# A minibinder against octanoyltransferase

The target is octanoyltransferase from Vesicomyosocius okutanii subsp. Calyptogena okutanii.

Target sequence: MRVINLGRQDYLNIWDKMKTFTNTRDKNTKDELWIVEHNPVFTQGVSSKPEHILSNTDIPIVQTDRGGQVTYHGPGQVIIYCLFDLKRLGMGVKRIIEIIENSIIDLLRTYTIKAHLKSGAPGVYIDNAKIAALGLRIKQSRIYHGLSLNIDMDLSPFIQINPCGYQNLKVTQLCDLTDSRDTLNIIAKKLSQILINYVSRNRH

Starting binder sequence: MSDENYTVEDFKDFLKVIELSDELIDKVLKYAKENDVESIKKILIKEIGPVFIEQTLDFVEELRKQQ

In silico complex, binder last:
Amino acid sequence: MRVINLGRQDYLNIWDKMKTFTNTRDKNTKDELWIVEHNPVFTQGVSSKPEHILSNTDIPIVQTDRGGQVTYHGPGQVIIYCLFDLKRLGMGVKRIIEIIENSIIDLLRTYTIKAHLKSGAPGVYIDNAKIAALGLRIKQSRIYHGLSLNIDMDLSPFIQINPCGYQNLKVTQLCDLTDSRDTLNIIAKKLSQILINYVSRNRH
Amino acid sequence: MSDENYTVEDFKDFLKVIELSDELIDKVLKYAKENDVESIKKILIKEIGPVFIEQTLDFVEELRKQQ
């Protein structure tokens, strides 16, 4: 599995690259993890309504091919895009979801943070606050998109959105929960290594 | 958007890849014709969790546009 740290990336550009990789890969193409940050961006699905963005904003709004909720990406949020072939890995999609979720929970445990999942709501939570999001898409048994984890970011843009009528979505981040001085790049490297270890142990 | 030729067979194939049983696939297809989004979400949350709700609803919306 290749791990590629791409640094700060424009959302539309990296999204196009993910689709191209997914469409052109074959059974011999190694799976990849892309570690990125985005410049500030709201992403919205095809059914989003204007009232889901509550104020006039300088943050770009990108229409995605995803249905569902408005969300925010920005500096200080680690993103790991997971470019996996289910047939090549010999794994089902449920196992991949479990691996991503467990990797985030295990990482947070190394900071003495107890995290959990919520039934019916995607993401990883500490009490009632979301610290990580999961979003996957599948084309012909090939996965793209991945996870986001809030590390040390400006959380105020989350106040400007009301995704799908959910009021008062609480968010948190790692720097508010630990005294650790680990940088975003160190944390991303730790999380990617936990992901690699889970995938290697389950590959048949 | 990225897949402009959404078919019922493409939707069935997707539902198989996310590990729904043939019985549940038939129920999801029925609810999709009825535009019963809430019943579809309930099935997905119970069987596989919420991760693929958005992609499933994209299929439902695209198939509705073709009717």

All structures and effects on binding described here are computed predictions, not measurements.

## Helix 4 and the loop before it

Swapped into the starting sequence, Asp58→Lys impairs predicted binding. Asp58, in binder helix 4, forms a salt bridge with target Arg137 and a hydrogen bond to the backbone of target Gly67. Lysine gives up both and rests against target Val46. Elsewhere, binder Glu4 pairs with Arg137, but binder Glu19, Glu47 and Ile48 lose contacts with target Lys94, so the cost may extend beyond the replaced residue.

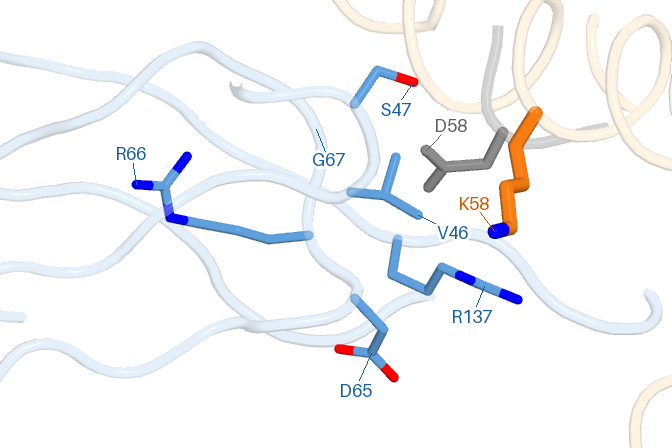
Asp58→Lys near target Val46, Gly67 and Arg137, with the old side chain in gray, the new one in orange and target residues in blue. Only one of the repeated predictions is pictured each time, with dashes for its possible hydrogen bonds; the description keeps to bonds found in a majority of the models.

If we introduce Phe52→Trp, we can expect far looser binding. From the loop before helix 4, Phe52 lies against a largely hydrophobic target patch comprising Val93, Ile97, Leu136, Arg137 and Ile138. The mutant cannot be placed reliably on the target, perhaps because the larger indole does not fit where the phenyl ring does.

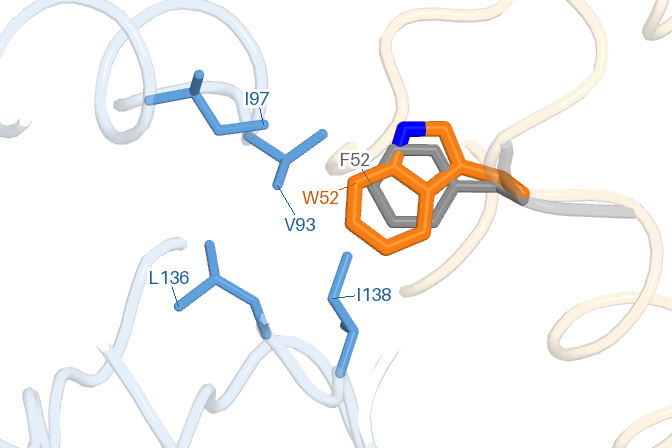
Phe52→Trp with target Val93, Ile97, Leu136 and Ile138, the old binder superimposed on the new pose.

## Around target Lys94

Applied to this binder, Glu19→Gly is predicted to be detrimental. The loop residue Glu19 touches target Gly92, Val93 and Lys94 and hydrogen-bonds to the backbone of the latter two. These begin a helix, where exposed amide groups generally suit a carboxylate. The mutant's pose is uncertain, plausibly because glycine removes that group and loosens the loop.

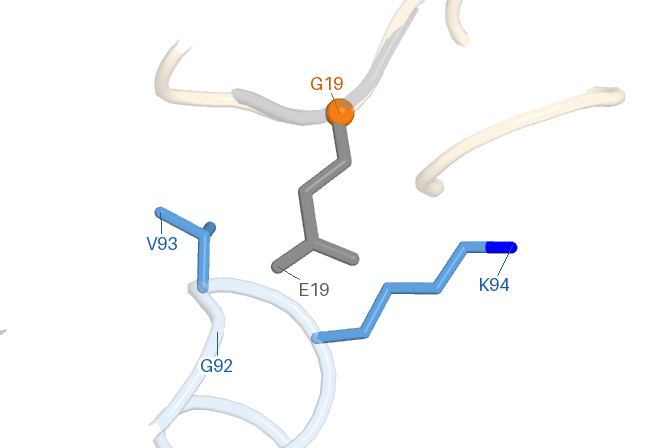
Glu19→Gly beside target Gly92, Val93 and Lys94.

With Glu47→Asp in place, the binder is expected to bind worse. Glu47, in helix 3, hydrogen-bonds to target Lys94 through its own backbone, which aspartate could also do, yet no dependable complex emerges. The contact does not explain this, although aspartate's lower helix propensity may contribute.

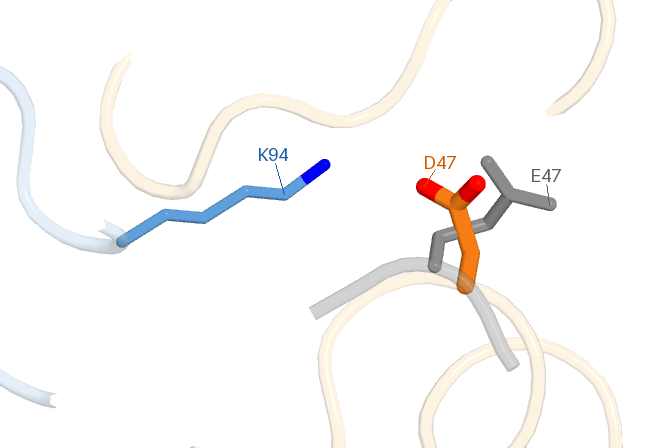
Glu47→Asp beside target Lys94.

The Ile48→Val replacement leaves predicted affinity about the same. Both side chains lean from helix 3 onto target Lys94, suggesting that this contact does not need isoleucine's extra carbon. The parent sequence keeps Ile48.

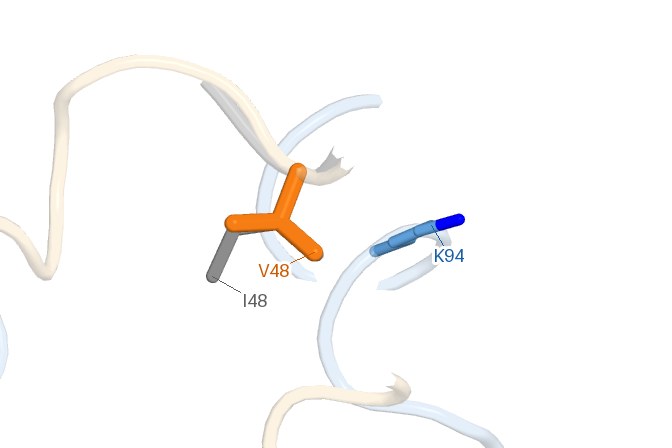
Ile48→Val beside target Lys94.

## Near the target loop bearing Asp65 and Gly67

Modelled in complex with the target, the Asp58→Tyr mutant appears to be a far weaker binder. Tyrosine cannot reproduce the salt bridge to target Arg137, and its ring may be too bulky beside target Gly67. With no trustworthy pose, both explanations remain inferences.

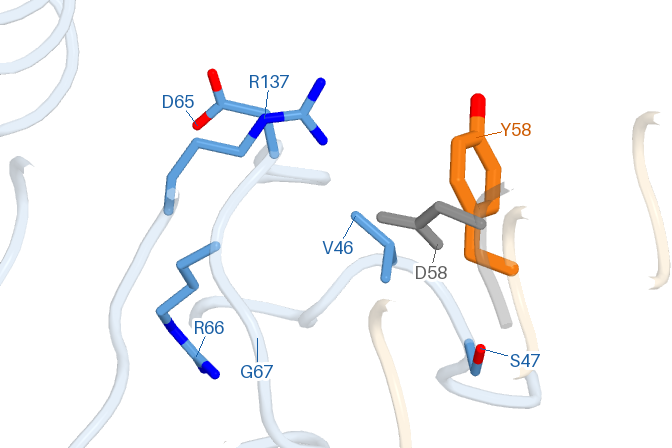
Asp58→Tyr near target Val46, Gly67 and Arg137.

Introduced into the still unchanged parent sequence, Met1→Ser slightly boosts predicted binding. The binder's terminal methionine has no persistent partner, and serine only grazes target Asp65, so the contacts say little about this small gain. Ser1 is carried forward.

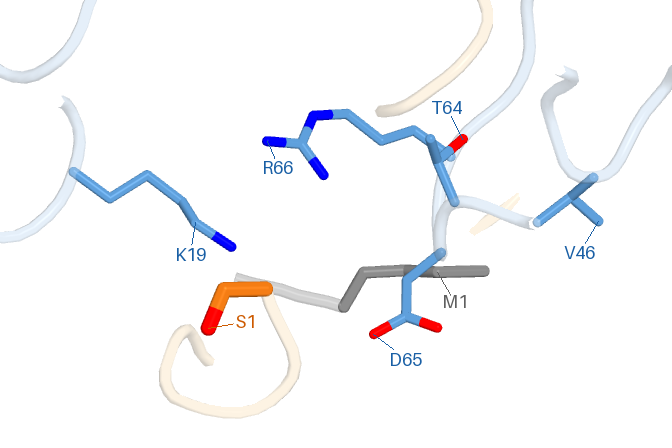
Met1→Ser near target Thr64, Asp65 and Arg66.

## Helix 1 and the hydrophobic patch

If we introduce Val17→Asp, the prediction is tighter binding. Val17, in binder helix 1, simply rests on target Ile138. Aspartate preserves that contact and hydrogen-bonds to the backbone of target Gln140 and Ser141, as well as to the Ser141 side chain. This loop seems to offer a polar site that valine cannot use. Although binder Ile18 loses its contact with target Val93, and binder Glu19 its hold on target Lys94, the mutant becomes the parent sequence.

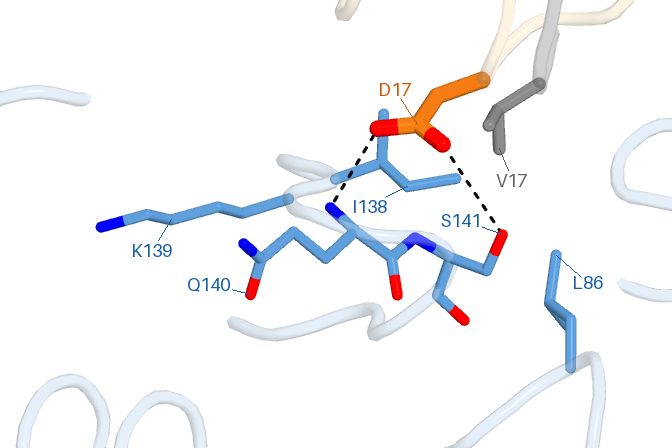
Val17→Asp beside target Ile138, Lys139, Gln140 and Ser141.

Applied to this new parent sequence, Pro50→Ala is predicted to harm binding. The binder's proline lies along target Gly120, Ala121 and Pro122, whereas alanine reaches only Pro122. Binder Asp17 also lets go of target Gln140. The ring probably supplies both contact surface and stiffness to the loop before helix 4.

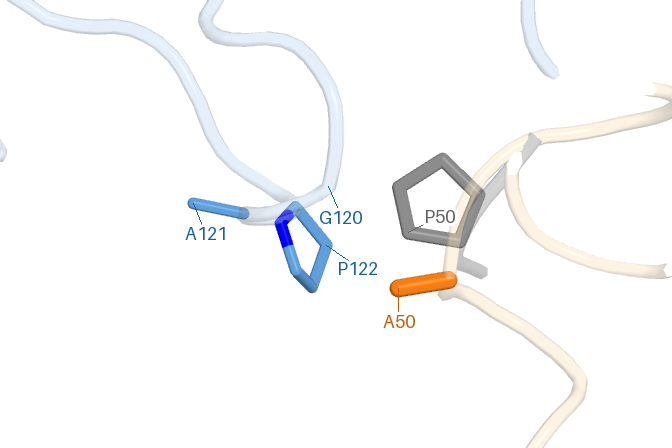
Pro50→Ala beside target Gly120, Ala121 and Pro122.

With Val51→Phe in place, the modelled binder plausibly binds about as well as before. Val51, in the same loop, touches target Ile97 and Leu136. Phenylalanine keeps Ile97 but exchanges Leu136 for Pro122, and the binder shifts, its Glu4 pairing with target Lys139 as its Asp17 leaves target Gln140. Gains and losses seem to cancel, and Val51 stays.

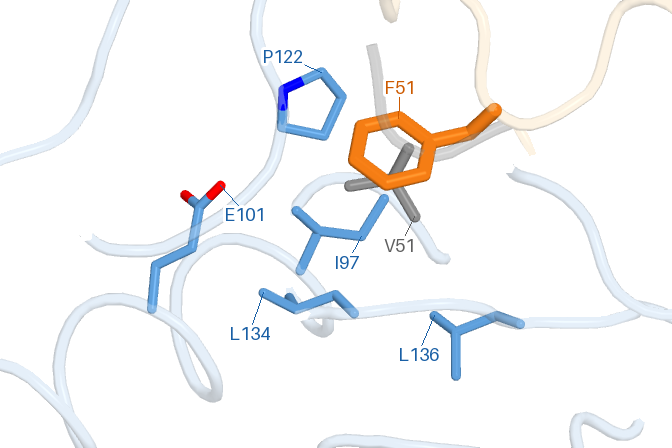
Val51→Phe among target Ile97, Pro122 and Leu136.

The Phe14→Ile replacement severely compromises predicted affinity. In the parent sequence, Phe14 extends from helix 1 to target Ile138, while the mutant has no well-defined position on the target. Hydrophobicity alone appears insufficient, and the aromatic ring may be needed for its reach or to support the binder's own fold.

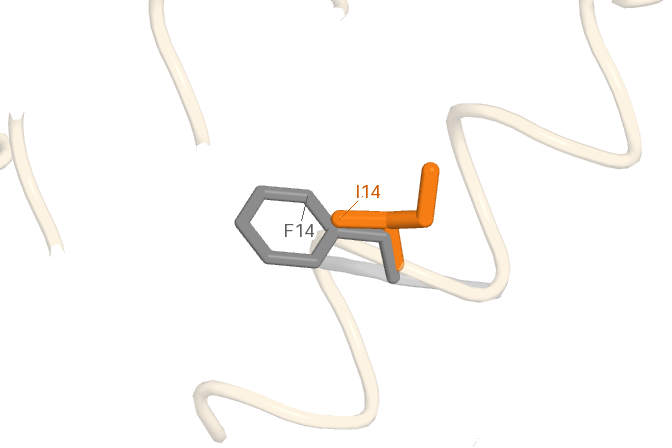
Phe14→Ile, with the old binder superimposed on the new pose.

## Helix 4 and the binder loops facing the target

Modelled on the current parent sequence, the Asp58→Lys mutant appears to be a stronger binder. Lysine again trades target Gly67 and Arg137 for Val46. This time, however, binder Ile18 regains target Val93, and binder Glu19 recovers its hydrogen bond to the target Lys94 backbone, though a few other packing contacts lapse.

The same replacement is unfavorable in the starting sequence, which lacks only Met1→Ser + Val17→Asp. Anchoring by Asp17 may make the old salt bridge dispensable, but no mutant separates its role in this reversal from that of Ser1. Lys58 joins the parent sequence.

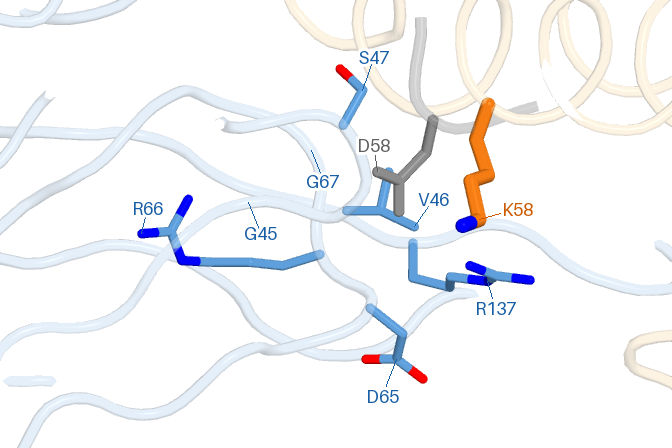
Asp58→Lys near target Val46, Ser47, Gly67 and Arg137.

Swapped into that sequence, Val51→His does not appreciably alter predicted binding. Like phenylalanine, histidine touches target Ile97 and Pro122, and it adds a hydrogen bond to target Glu101. Losses elsewhere may offset this bond, including the contacts of binder Phe14 with target Ile138 and binder Ile45 with target Gly120. Valine is retained.

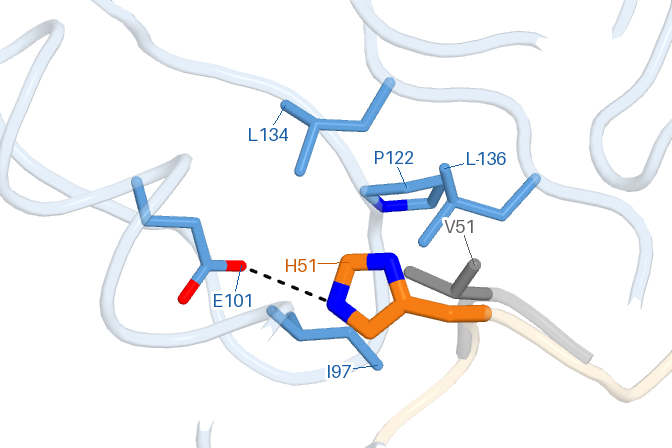
Val51→His among target Ile97, Glu101, Pro122 and Leu136.

If we introduce Glu19→His, we should expect much looser binding. Histidine still touches target Gly92 and hydrogen-bonds to the backbone of target Val93, but the bond to the Lys94 backbone disappears. Taken with the glycine mutant, this suggests that the start of the target helix prefers a negatively charged acceptor able to span neighboring amides.

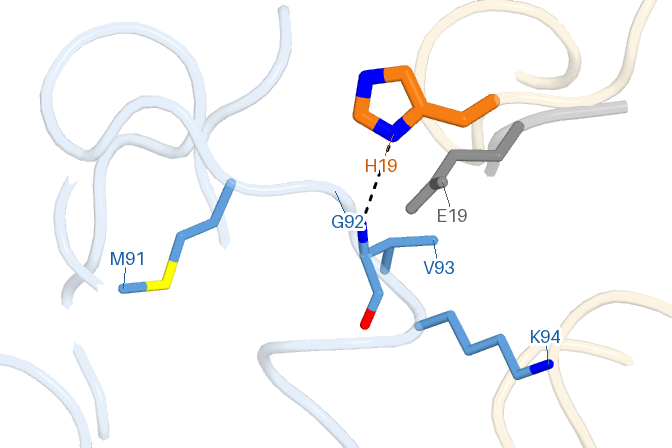
Glu19→His beside target Met91, Gly92, Val93 and Lys94.

## Along target Ile138 to Ser141

Applied to the parent sequence, Asp17→Ser is predicted to be highly detrimental. Serine remains against target Ile138 but makes none of aspartate's hydrogen bonds to target Gln140 and Ser141. Valine and serine both touch Ile138 and both fare worse than aspartate, which points to the carboxylate's bonding as the likely advantage.

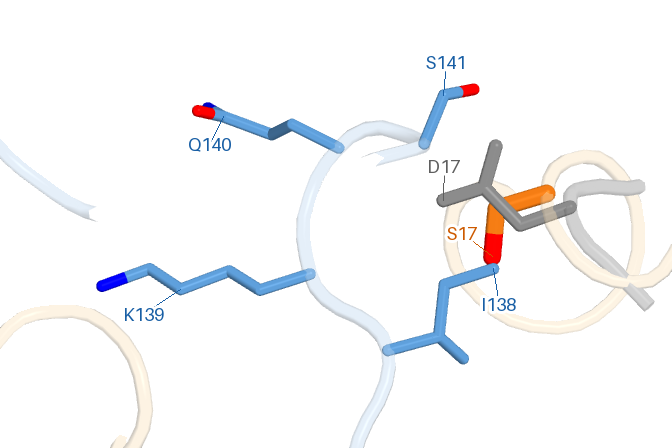
Asp17→Ser beside target Ile138, Lys139, Gln140 and Ser141.

With Asp3→Tyr in place, the binder is expected to bind less well. In the parent sequence, Asp3 reaches from the amino-terminal loop to form a salt bridge with target Lys139. Tyrosine finds no lasting partner, and binder Asp17 loses its bond to the target Gln140 backbone. The charge pair probably helps secure this edge of the interface, and Asp3 stays.

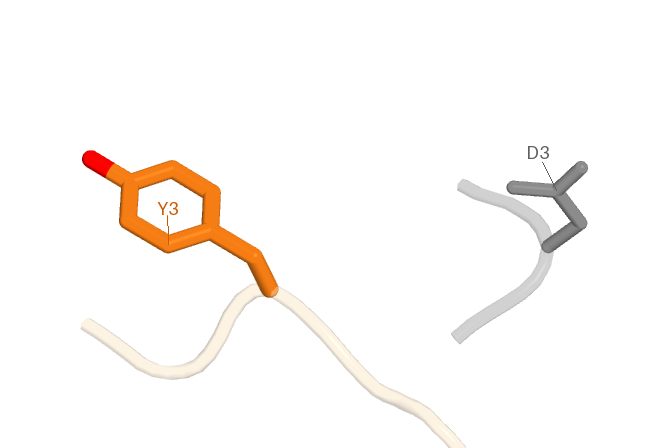
Asp3→Tyr, with the old binder superimposed on the new pose.

## The interface as a whole

The best design carries Met1→Ser + Val17→Asp + Asp58→Lys. It is predicted to bind far better than the starting sequence, and its interface is modelled with confidence.

Final binder sequence: SSDENYTVEDFKDFLKDIELSDELIDKVLKYAKENDVESIKKILIKEIGPVFIEQTLKFVEELRKQQ

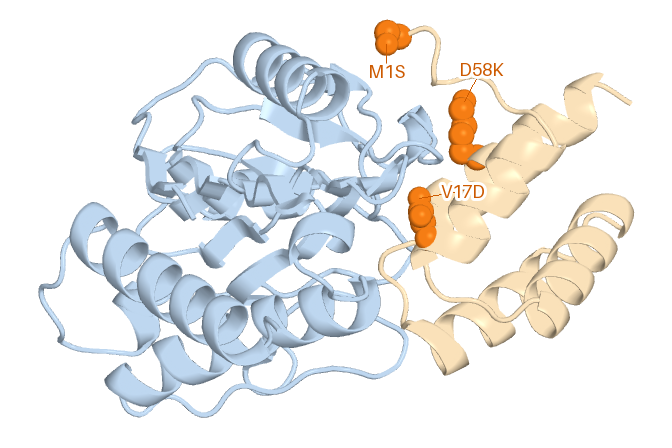
The final complex, with the target in pale blue, the binder in pale orange and the side chains that differ from the start as orange spheres.

The predictions favor a binder that presents carboxylates to the target's backbone. Binder Asp17 engages target Gln140 and Ser141, while binder Glu19 engages target Val93 and Lys94, and every neutral alternative tried at these positions fares worse. Nearby, binder Asp3 and Glu4 pair with target Lys139 and Arg137 respectively, although only Asp3 is tested by replacement.

They also favor nonpolar side chains of particular shapes. Binder Phe52 covers target Val93, Ile97, Leu136 and Ile138, binder Phe14 meets Ile138, and binder Pro50 follows the target loop from Gly120 to Pro122. There is more latitude at binder position 48, which accepts valine, and position 51, which accepts phenylalanine or histidine, all without clear gain. Serine is slightly preferred at position 1. Lysine at position 58 is favored with Ser1 and Asp17 present but not in the starting sequence, so its value depends on the rest of the interface.

On these predictions, the replacements to avoid are those that remove the acidic groups at binder positions 3, 17 and 19, exchange Phe14 for isoleucine or Pro50 for alanine, or put tryptophan at position 52 or tyrosine at position 58.